Mutating an antibody against methylmalonyl-CoA epimerase

The starting design was an antibody Fv whose heavy and light chain loops lay across strands and loops of methylmalonyl-CoA epimerase, reaching a neighbouring helix. All structures and binding effects described here were computed, not measured.

Target sequence: MEIDHIGIAVRKLEPALAVYGAIGIRATMTEAVPSEGVRVAFLPVGESHIELLEPLAADGPIAKFLENRGEGLHHIALAVDDIQAAMTRARSGGLAVIDEVPRQGARGRKVAFVHPKSTGGVLLEFVQNAPR

Starting design: VH: QVQLTESGPGLVAPSQSLSITCTVSGFKRRMYFEHWVRQPPGKGLEWLVVIDSRGRTAYNSALKSRLSISKDNSKSQVFLKMNSLQTDDTAMYYCARQTQDPYWGQGTTLTVSS VL: DIELTQSPATLSVTPGDSVSLSCRASQSVASFTHWYQQKSHESPRLLIKYADKLESGIPSRFSGSGSGTDFTLSINSVETEDFGMYFCQQDFIYPSTFGGGTKLEIK

Structure prediction before any mutation:
């Protein structure tokens, strides 16, 4: 198990990209993800990355996060080999797994979330990447 | 020792489609960015497209409607496709791969001519 | 897209001269610029990475400096093998972009 990425909610990508650039983290590419209501910047750090999340509209989950919590850490994503097993293990440990079945993500990824109420305030995401 | 090798058709007629393959060996990092760059004869370098290890892409804005990029990780290959070729697409085509450091192929020539 | 402007377009010098080549970005690219040398009928050769880091195997007469929007490649005491084209590149944000190049030629 390793960190797949860290998601950070930001109001605008450009100022945030400048912050990370100042400490030597390149900003590589951006992508609109309408199904999630965000524009994402991918910032590689070693074999992992930071995702900066800017809302596309005023009414998505990142927009609500910003309204309630301000800019900052939104979620930590953990790469797992078997997402069903990860979800089952989390439930057995008493964690509040939000999803009954994994969601389909981009590029053949599967994802599932653990509610912050059971993790000390951190939204956790399990990510099973496509084989390859 | 990281090596990148481009292979393509060499000569193509106008209006046809191009497919060029970049084959990579000796590369060990899981996070990487594979780029295509071209250089028309006597002109500068033009960046075309990137695909990362997860399949995310970004395109040269002026060429986006004619370009696509894909990969086959099991063969360590990346494919550049370009449609609707014209004579001004004649150029040397390079692949490059980057994590911290860029690695360049030797390039392959494409000539678009009747 | 981030535009890179290289100046001068052509620089004519005698071997032994010291020179500086300029690359200016239309917006900040932090330190994510690279410099390449290209001789006729060859692939680009990386000289300087991340604005100021000399690539392994490149002579120490080459150096780079700058951050943000203004970058310089310096060659101390030009040798005959140094004549050719020099390009800067930014890869801070995709689409990545190259400058138009500076031709270093013998006077």
């Amino acid at each position: 198990m390793e960190i797949d990425h860290i998601g950070i909610a930001v109001r605008k990508l450009e100022p945030a990209l400048a912050v990370y650039g100042a400490i030597g983290i390149r900003a590589t590419m951006t992508e609109a993800v309408p199904s999630e209501g965000v524009r994402v910047a991918f910032l590689p750090v070693g074999e992992s990355h930071i995702e900066l999340l800017e809302p596309l509209a005023a009414d998505g989950p990142i927009a609500k996060f910003l309204e309630n919590r301000g800019e900052g850490l939104h979620h930590i994503a953990l790469a797992v080999d078997d997402i069903q097993a990860a979800m089952t293990r989390a439930r057995s440990g008493g964690l509040a797994v939000i999803d009954e079945v994994p969601r389909q993500g981009a590029r053949g990824r599967k994802v599932a979330f653990v509610h912050p109420k059971s993790t000390g305030g951190v939204l956790l995401e399990f990510v099973q990447n496509a084989p390859r | 020792q990281v090596q990148l090798t481009e292979s393509g058709p060499g000569l193509v007629a106008p209006s046809q489609s191009l497919s060029i393959t970049c084959t990579v060996s000796g590369f060990k990092r899981r996070m990487y960015f594979e780029h295509w760059v071209r250089q028309p004869p006597g002109k500068g370098l033009e960046w075309l497209v990137v695909i990362d290890s997860r399949g995310r892409t970004a395109y040269n804005s002026a060429l986006k409607s004619r370009l696509s990029i894909s990969k086959d990780n099991s063969k360590s290959q990346v494919f550049l496709k370009m449609n609707s070729l014209q004579t001004d697409d004649t150029a040397m085509y390079y692949c490059a791969r980057q994590t911290q450091d860029p690695y360049w192929g030797q390039g392959t020539t494409l000539t678009v001519s009747s | 897209d981030i535009e890179l402007t290289q100046s001068p377009a052509t620089l004519s010098v005698t071997p032994g001269d010291s020179v500086s080549l300029s690359c200016r970005a239309s917006q900040s690219v932090a330190s994510f610029t690279h410099w390449y040398q290209q001789k006729s009928h060859e692939s680009p050769r990386l000289l300087i990475k991340y604005a100021d880091k000399l690539e392994s195997g490149i002579p120490s007469r080459f150096s780079g400096s700058g951050s943000g929007t203004d970058f310089t490649l310096s060659i101390n005491s030009v040798e005959t093998e140094d004549f050719g084209m020099y390009f800067c590149q930014q890869d801070f944000i995709y689409p990545s972009t190259f400058g138009g190049g500076t031709k270093l030629e013998i006077k």

Numbering is sequential along each chain rather than following an antibody scheme. Antibody residues are marked heavy or light, and unmarked ones are the target's. Heavy Arg29, Arg30 and Arg54 formed salt bridges with Glu47, Glu2 and Asp4, respectively. Light Tyr50 and Asp91 held Arg26, while light Phe92 and Tyr94 made backbone hydrogen bonds along Ala27 and Thr28. This design was the initial running best, against which candidates were built and compared.

The first candidate had asparagine in place of heavy Arg29, tryptophan in place of heavy Val50, valine in place of heavy Asp52 and glutamine in place of light Asp91. The arginine had paired with Glu47, light Asp91 with Arg26, and the others had grazed Met29. The combination was predicted to be very damaging. No reliable binding arrangement emerged, plausibly because charge pairing was removed from both chains.

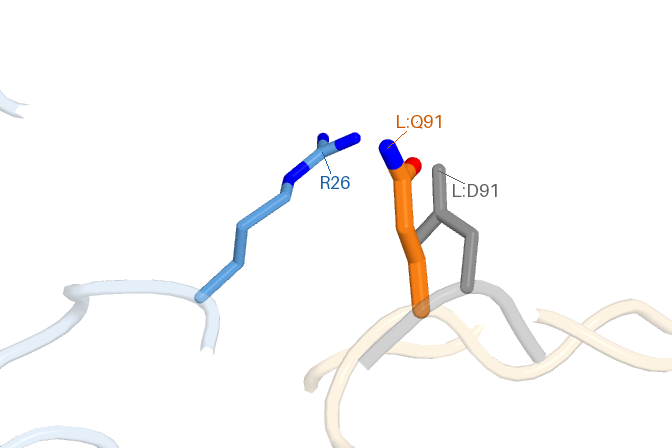
Glutamine in place of light Asp91 near Arg26, overlaid on the earlier pose, with old side chains gray, new ones orange and target residues blue. These views use one predicted model apiece and draw its polar contacts as dashes; the discussion ignores those that don't recur across predictions.

Next came asparagine in place of heavy Met31, leucine in place of both light Phe92 and light Ile93, and threonine in place of light Tyr94. The methionine had touched Glu47 and Ser48, and the light residues had lain along Leu17, Gly21 and the stretch from Arg26 to Met29. Predicted affinity increased, and this became the running best. The antibody shifted: heavy Asn31 met Pro44 and hydrogen-bonded to the Gly46 backbone, light Leu92 rested against helical Glu14 and Leu17, and light Leu93 and Thr94 reached Thr30, the threonine through hydrogen bonds. Heavy Arg30 traded its Glu2 salt bridge for one with Glu47. Replacing bulky rings may have permitted a better fit, though no mutation could be credited alone.

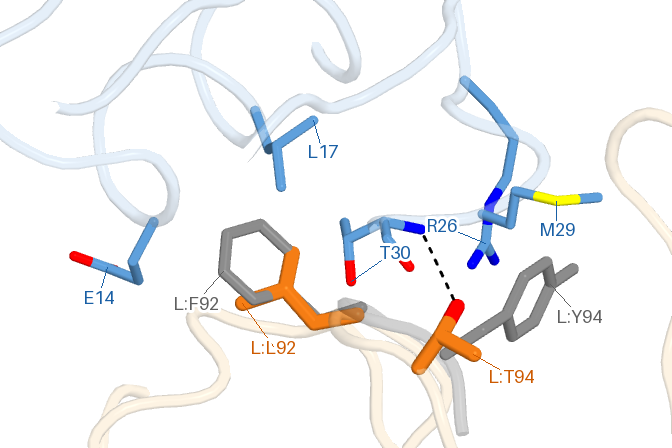
Leucine in place of light Phe92 and threonine in place of light Tyr94, overlaid in the new pose near Glu14, Leu17 and Thr30.

The third candidate carried glutamate in place of heavy Arg54, glycine in place of light Phe32, asparagine in place of light Asp91 and isoleucine in place of light Leu93. These had, respectively, brushed Glu47 and Ser48, covered Leu17 and Arg26, paired with Arg26, and touched Thr30. A much weaker binder was expected. Its placement was uncertain, perhaps because Arg26 lost ring and charge partners while a new acid approached Glu47.

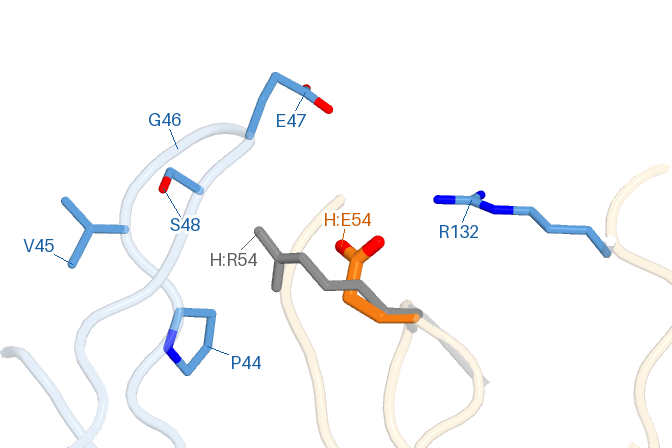
Glutamate in place of heavy Arg54, overlaid on the earlier pose near Glu47 and Ser48.

Another candidate put lysine in place of heavy Arg30, threonine in place of heavy Phe33, methionine in place of light Leu92 and histidine in place of light Thr94. The originals had engaged Gly46 and Glu47, Arg26 and Thr28, the helix, and Thr30, in that order. Predicted affinity fell sharply. Light Met92 and His94 preserved their predecessors' contacts, but heavy Lys30 left Glu47, heavy Thr33 missed Arg26, and heavy Asp52 released Thr28. These heavy chain losses may have contributed.

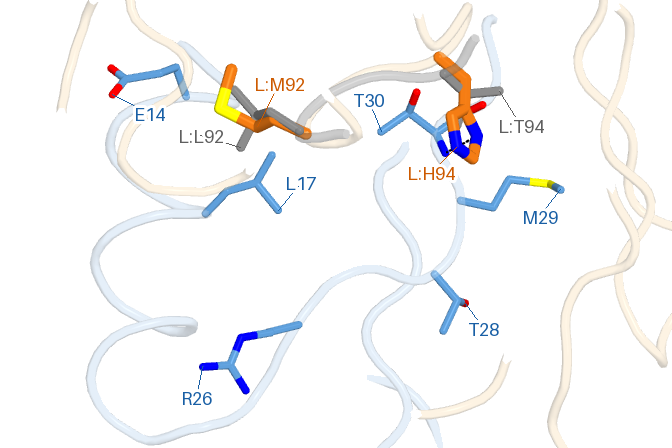
Histidine in place of light Thr94 and methionine in place of light Leu92, with Glu14, Leu17, Met29 and Thr30.

Threonine in place of heavy Phe33 was then paired with valine in place of heavy Asp52. The ring had leaned on Arg26 and Thr28, while the aspartate had hydrogen-bonded to Thr28 and touched Met29. The pair was predicted to be damaging. The threonine retained only Thr28, and valine, whose side chain cannot hydrogen-bond, skimmed Thr28 and Met29. New bonds to Glu2 and Glu47 elsewhere apparently did not compensate.

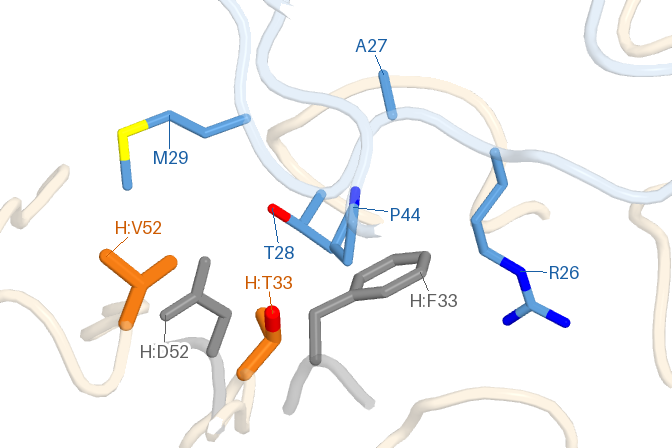
Threonine in place of heavy Phe33 and valine in place of heavy Asp52, near Arg26, Thr28 and Met29.

The sixth candidate had aspartate in place of heavy Gln100 and histidine in place of light Thr94, replacing hydrogen-bond partners of the Gly24 and Thr30 backbones. Predicted affinity decreased greatly. The aspartate only grazed Arg26, and the histidine moved to Thr28 and Met29. Unlike glutamine, aspartate cannot donate a side-chain hydrogen bond, which probably cost the Gly24 link.

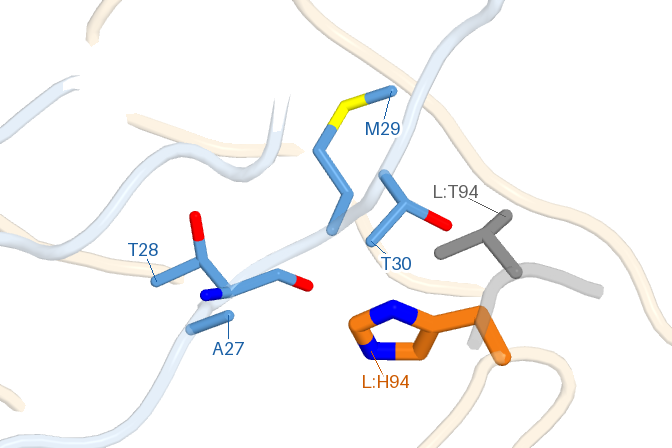
Histidine in place of light Thr94, beside Thr28, Met29 and Thr30.

The following candidate combined lysine in place of heavy Arg30, threonine in place of heavy Phe33, aspartate in place of heavy Gln100 and serine in place of light Asp91. Their partners had included Glu47, Arg26 and Thr28, Gly24, and Arg26 again. It was expected to be a weaker binder. The lysine kept the salt bridge, but the threonine and serine let go of Arg26 and the Gly24 bond vanished. The smaller penalty than before hinted that light His94, absent here, had been costly.

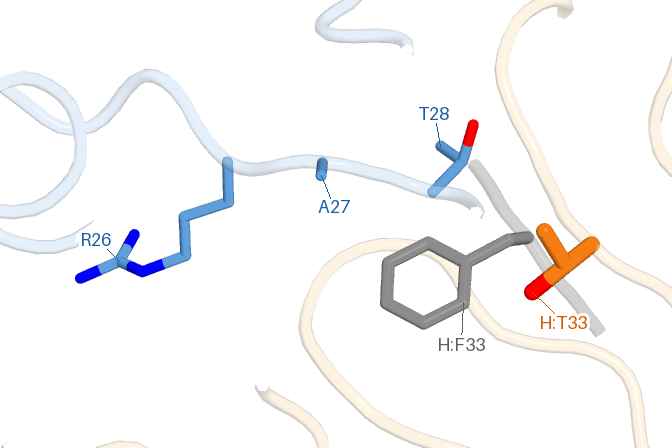
Threonine in place of heavy Phe33, near Arg26, Ala27 and Thr28.

Lysine in place of both heavy Arg30 and heavy Thr57 came next, with tyrosine in place of light Phe32 and phenylalanine in place of light Leu92. The arginine had paired with Glu47, the threonine had brushed Met29 and Arg107, and the light residues had covered Glu14, Leu17 and Arg26. The set was predicted to be severely damaging. Both rings kept those contacts, but the antibody shifted, losing the Glu47 salt bridge and heavy Asp52's hold on Thr28. Extra bulk beside the helix may have displaced it.

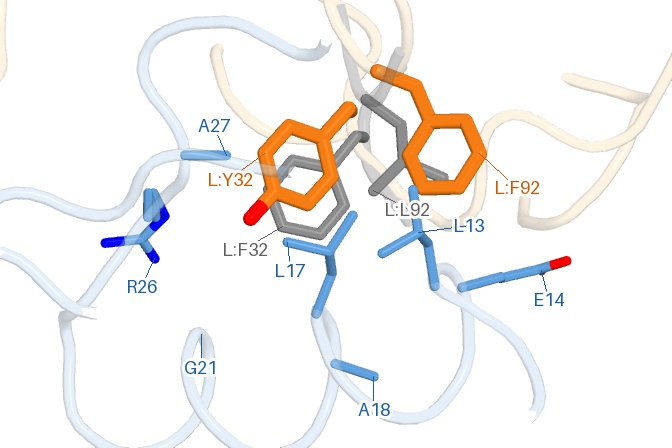
Tyrosine in place of light Phe32 and phenylalanine in place of light Leu92, near Glu14, Leu17 and Arg26.

The ninth candidate placed lysine at heavy Arg30, glutamine at heavy Phe33, asparagine at light Asp52 and serine at light Asp91. Light Asp52 had made no lasting contact, the arginine had bound Glu47, and the other two had engaged Arg26. Predicted affinity dropped steeply. The Glu47 salt bridge survived, but the glutamine touched only Thr28, and neither new light residue engaged the target. Stripping partners from Arg26 was again a likely cause.

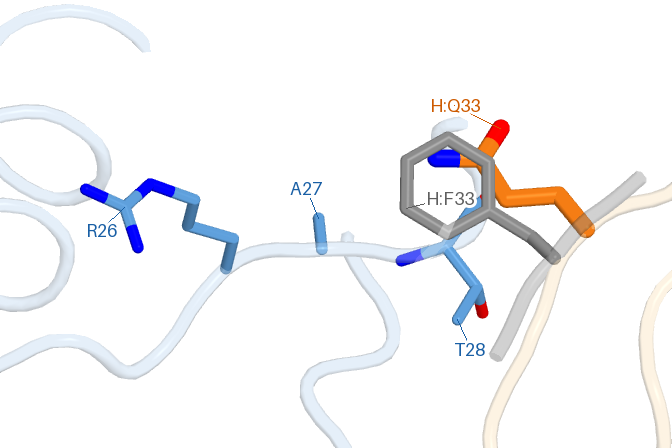
Glutamine in place of heavy Phe33, near Arg26, Ala27 and Thr28.

Then came tyrosine in place of heavy Ser53, which had no persistent partner, and methionine in place of light Leu92, which lay against Glu14 and Leu17. The pair was predicted to be advantageous and became the running best. The tyrosine reached Pro44, the methionine kept both helix contacts, and light Leu93 now touched Glu14. Aromatic rings often stack well against proline, a plausible source of the gain, although neither mutation was tested alone.

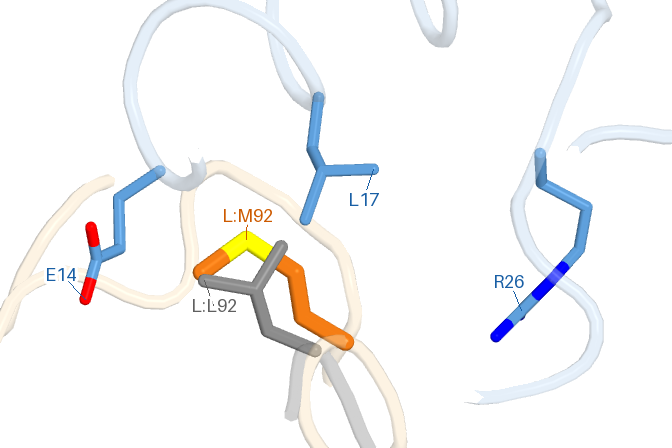
Methionine in place of light Leu92, with Glu14, Leu17 and Arg26.

On this background, a candidate took phenylalanine in place of both heavy Tyr32 and light Tyr50, glycine in place of heavy Tyr53 and serine in place of light Thr94. Heavy Tyr32 had grazed Thr28, heavy Tyr53 had covered Pro44, and the light residues had hydrogen-bonded to Arg26 and Thr30. It was expected to bind far more weakly. Serine preserved the Thr30 bonds, but neither new heavy residue reached the target, and light Phe50 touched Gly24 and Arg26 without hydrogen bonding. Losing the Pro44 cover and light Tyr50's hydroxyl probably mattered.

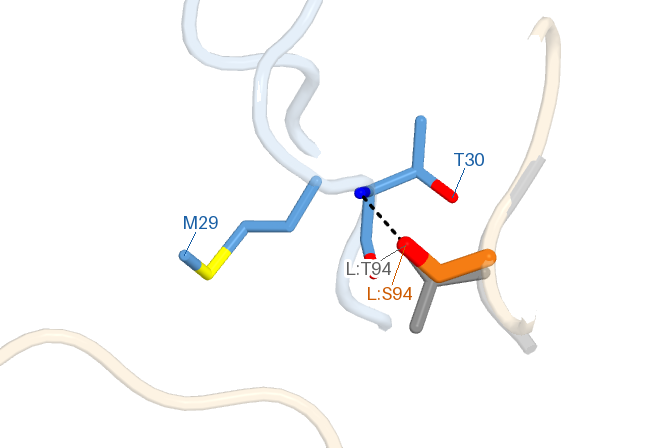
Serine in place of light Thr94, beside Met29 and Thr30.

The twelfth candidate had glutamate in place of light Tyr50 and isoleucine in place of light Thr94, the hydrogen-bond partners of Arg26 and Thr30. These mutations were predicted to be highly damaging. No dependable complex was modelled. Isoleucine lacks threonine's hydroxyl, and an acid offered to Arg26 was apparently not enough to offset the changes.

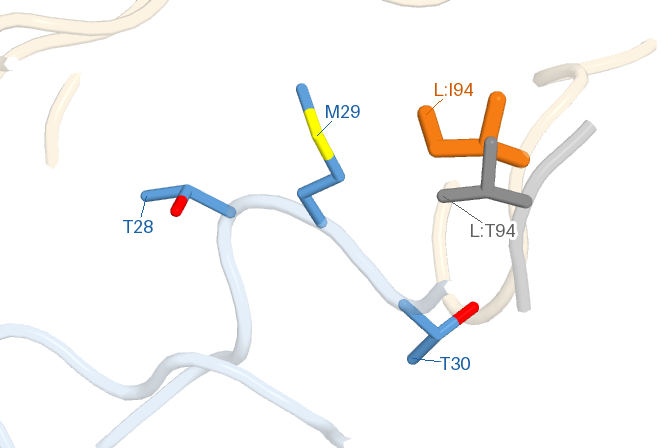
Isoleucine in place of light Thr94, near Thr28, Met29 and Thr30.

Lysine in place of both heavy Arg54 and heavy Gln98 followed, with tyrosine in place of heavy Arg56 and isoleucine in place of light Leu93. Heavy Arg54 had bonded to Asp4, Glu47 and His49, and heavy Arg56 to His49 while lying against Met29, Phe42 and Arg107. The glutamine had brushed Arg26, and the leucine had touched Glu14. Predicted affinity decreased drastically. The binding position was unresolved, possibly because neither lysine nor tyrosine reproduces arginine's spread of hydrogen-bond donors.

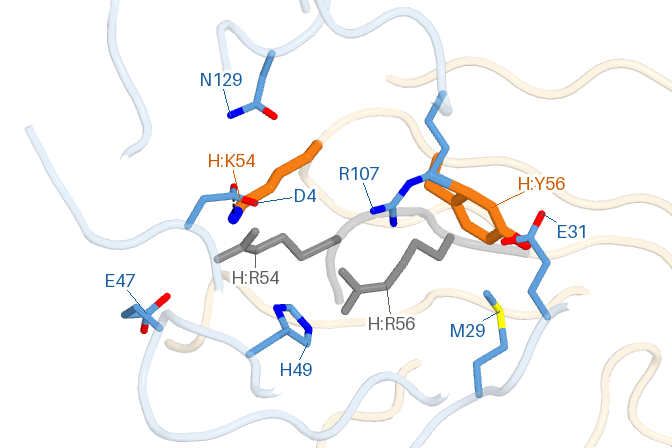
Tyrosine in place of heavy Arg56 and lysine in place of heavy Arg54, near Asp4, Glu47, His49 and Arg107.

Another candidate altered only the heavy chain, with leucine in place of both heavy Asn31 and Gln98, phenylalanine in place of heavy Tyr32 and arginine in place of heavy Thr99. The asparagine had touched Pro44, and the rest had skimmed Thr28 or Arg26. A far weaker binder was expected. The arginine gained contacts with Ala27 and Thr28, but the other replacements engaged nothing, and heavy Phe33 and Gln100 lost Arg26 and Gly24. The long side chain may have crowded its neighbours.

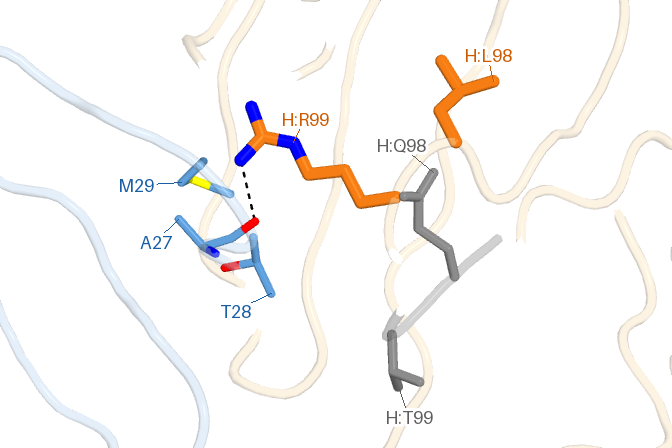
Arginine in place of heavy Thr99 and leucine in place of heavy Gln98, overlaid in the new pose near Ala27, Thr28 and Met29.

The fifteenth candidate carried glutamate in place of heavy Asp52, serine in place of heavy Arg56, threonine in place of light Tyr50 and tyrosine in place of light Leu93. The first three had hydrogen-bonded to Thr28, His49 and Arg26, respectively, and the leucine had met Glu14. The combination was predicted to be very damaging. It found no convincing placement, perhaps because serine and threonine were too short to reach their predecessors' partners.

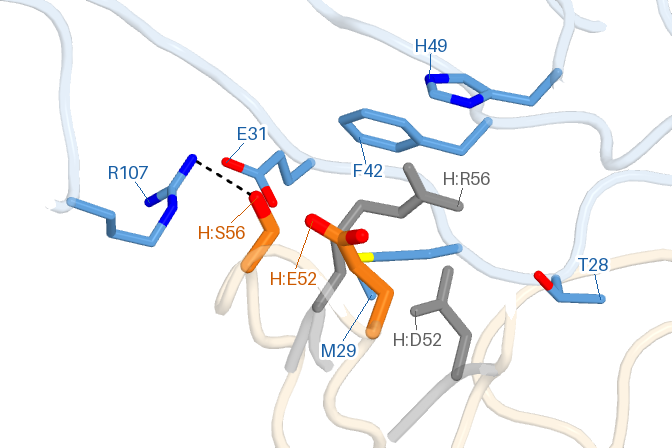
Serine in place of heavy Arg56 and glutamate in place of heavy Asp52, near Thr28, Met29, Phe42 and His49.

Lysine in place of heavy Arg30 returned, alongside phenylalanine in place of heavy Asn31, valine in place of heavy Ile51 and proline in place of light Thr94. The originals had, in order, paired with Glu47, touched Pro44, grazed Met29 and bonded to Thr30. Predicted affinity plunged. The complex could not be modelled reliably. Proline has neither a backbone amide hydrogen nor a hydroxyl, so it probably disrupted the Thr30 bonds.

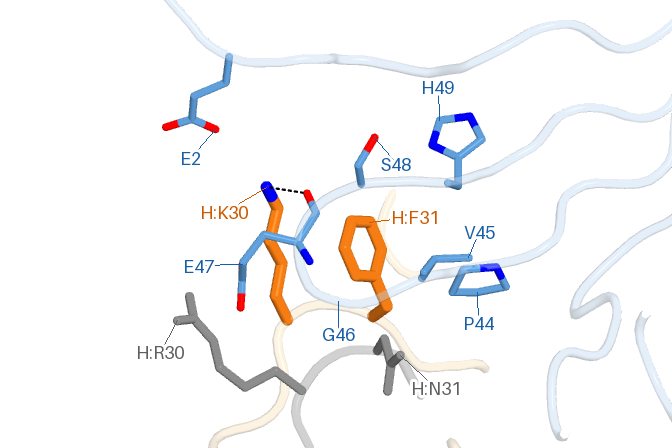
Phenylalanine in place of heavy Asn31 and lysine in place of heavy Arg30, near Pro44, Gly46 and Glu47.

The tenth candidate was the best overall, with a confidently modelled interface and far higher predicted affinity than the start. It carried forward heavy Asn31 and Tyr53 and light Met92, Leu93 and Thr94.

Final design: VH: QVQLTESGPGLVAPSQSLSITCTVSGFKRRNYFEHWVRQPPGKGLEWLVVIDYRGRTAYNSALKSRLSISKDNSKSQVFLKMNSLQTDDTAMYYCARQTQDPYWGQGTTLTVSS VL: DIELTQSPATLSVTPGDSVSLSCRASQSVASFTHWYQQKSHESPRLLIKYADKLESGIPSRFSGSGSGTDFTLSINSVETEDFGMYFCQQDMLTPSTFGGGTKLEIK

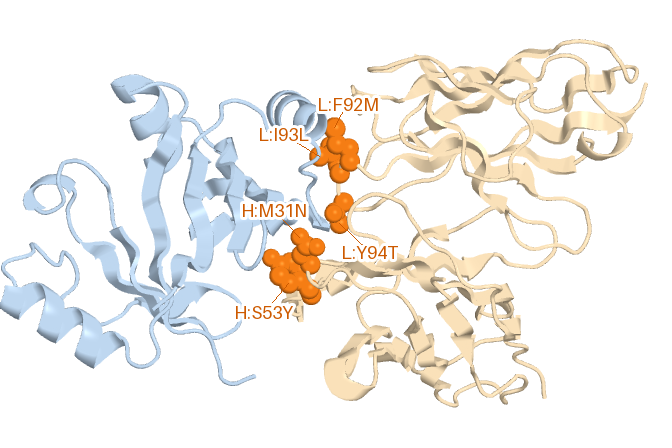
The final complex, with the target pale blue, the antibody pale orange and side chains differing from the start as orange spheres.

Because mutations always came in groups, the preferences at individual positions remain inferences. The predictions favored surrounding Arg26 with an acid at light 91, a tyrosine hydroxyl at light 50 and rings at heavy 33 and light 32. They favored hydrogen bonding to Thr28 from heavy Asp52, to Thr30 from light Thr94 and to Gly24 from heavy Gln100. Arginines at heavy 30, 54 and 56 suited the region around Glu47, Asp4 and His49. Pro44 suited heavy Asn31 and an aromatic ring at heavy 53, while the helix at Glu14 and Leu17 suited flexible, nonaromatic hydrophobic side chains at light 92 and 93. The predictions argued against removing Arg26's partners, replacing those arginines even with lysine, and putting bulky or nonpolar residues at light 94.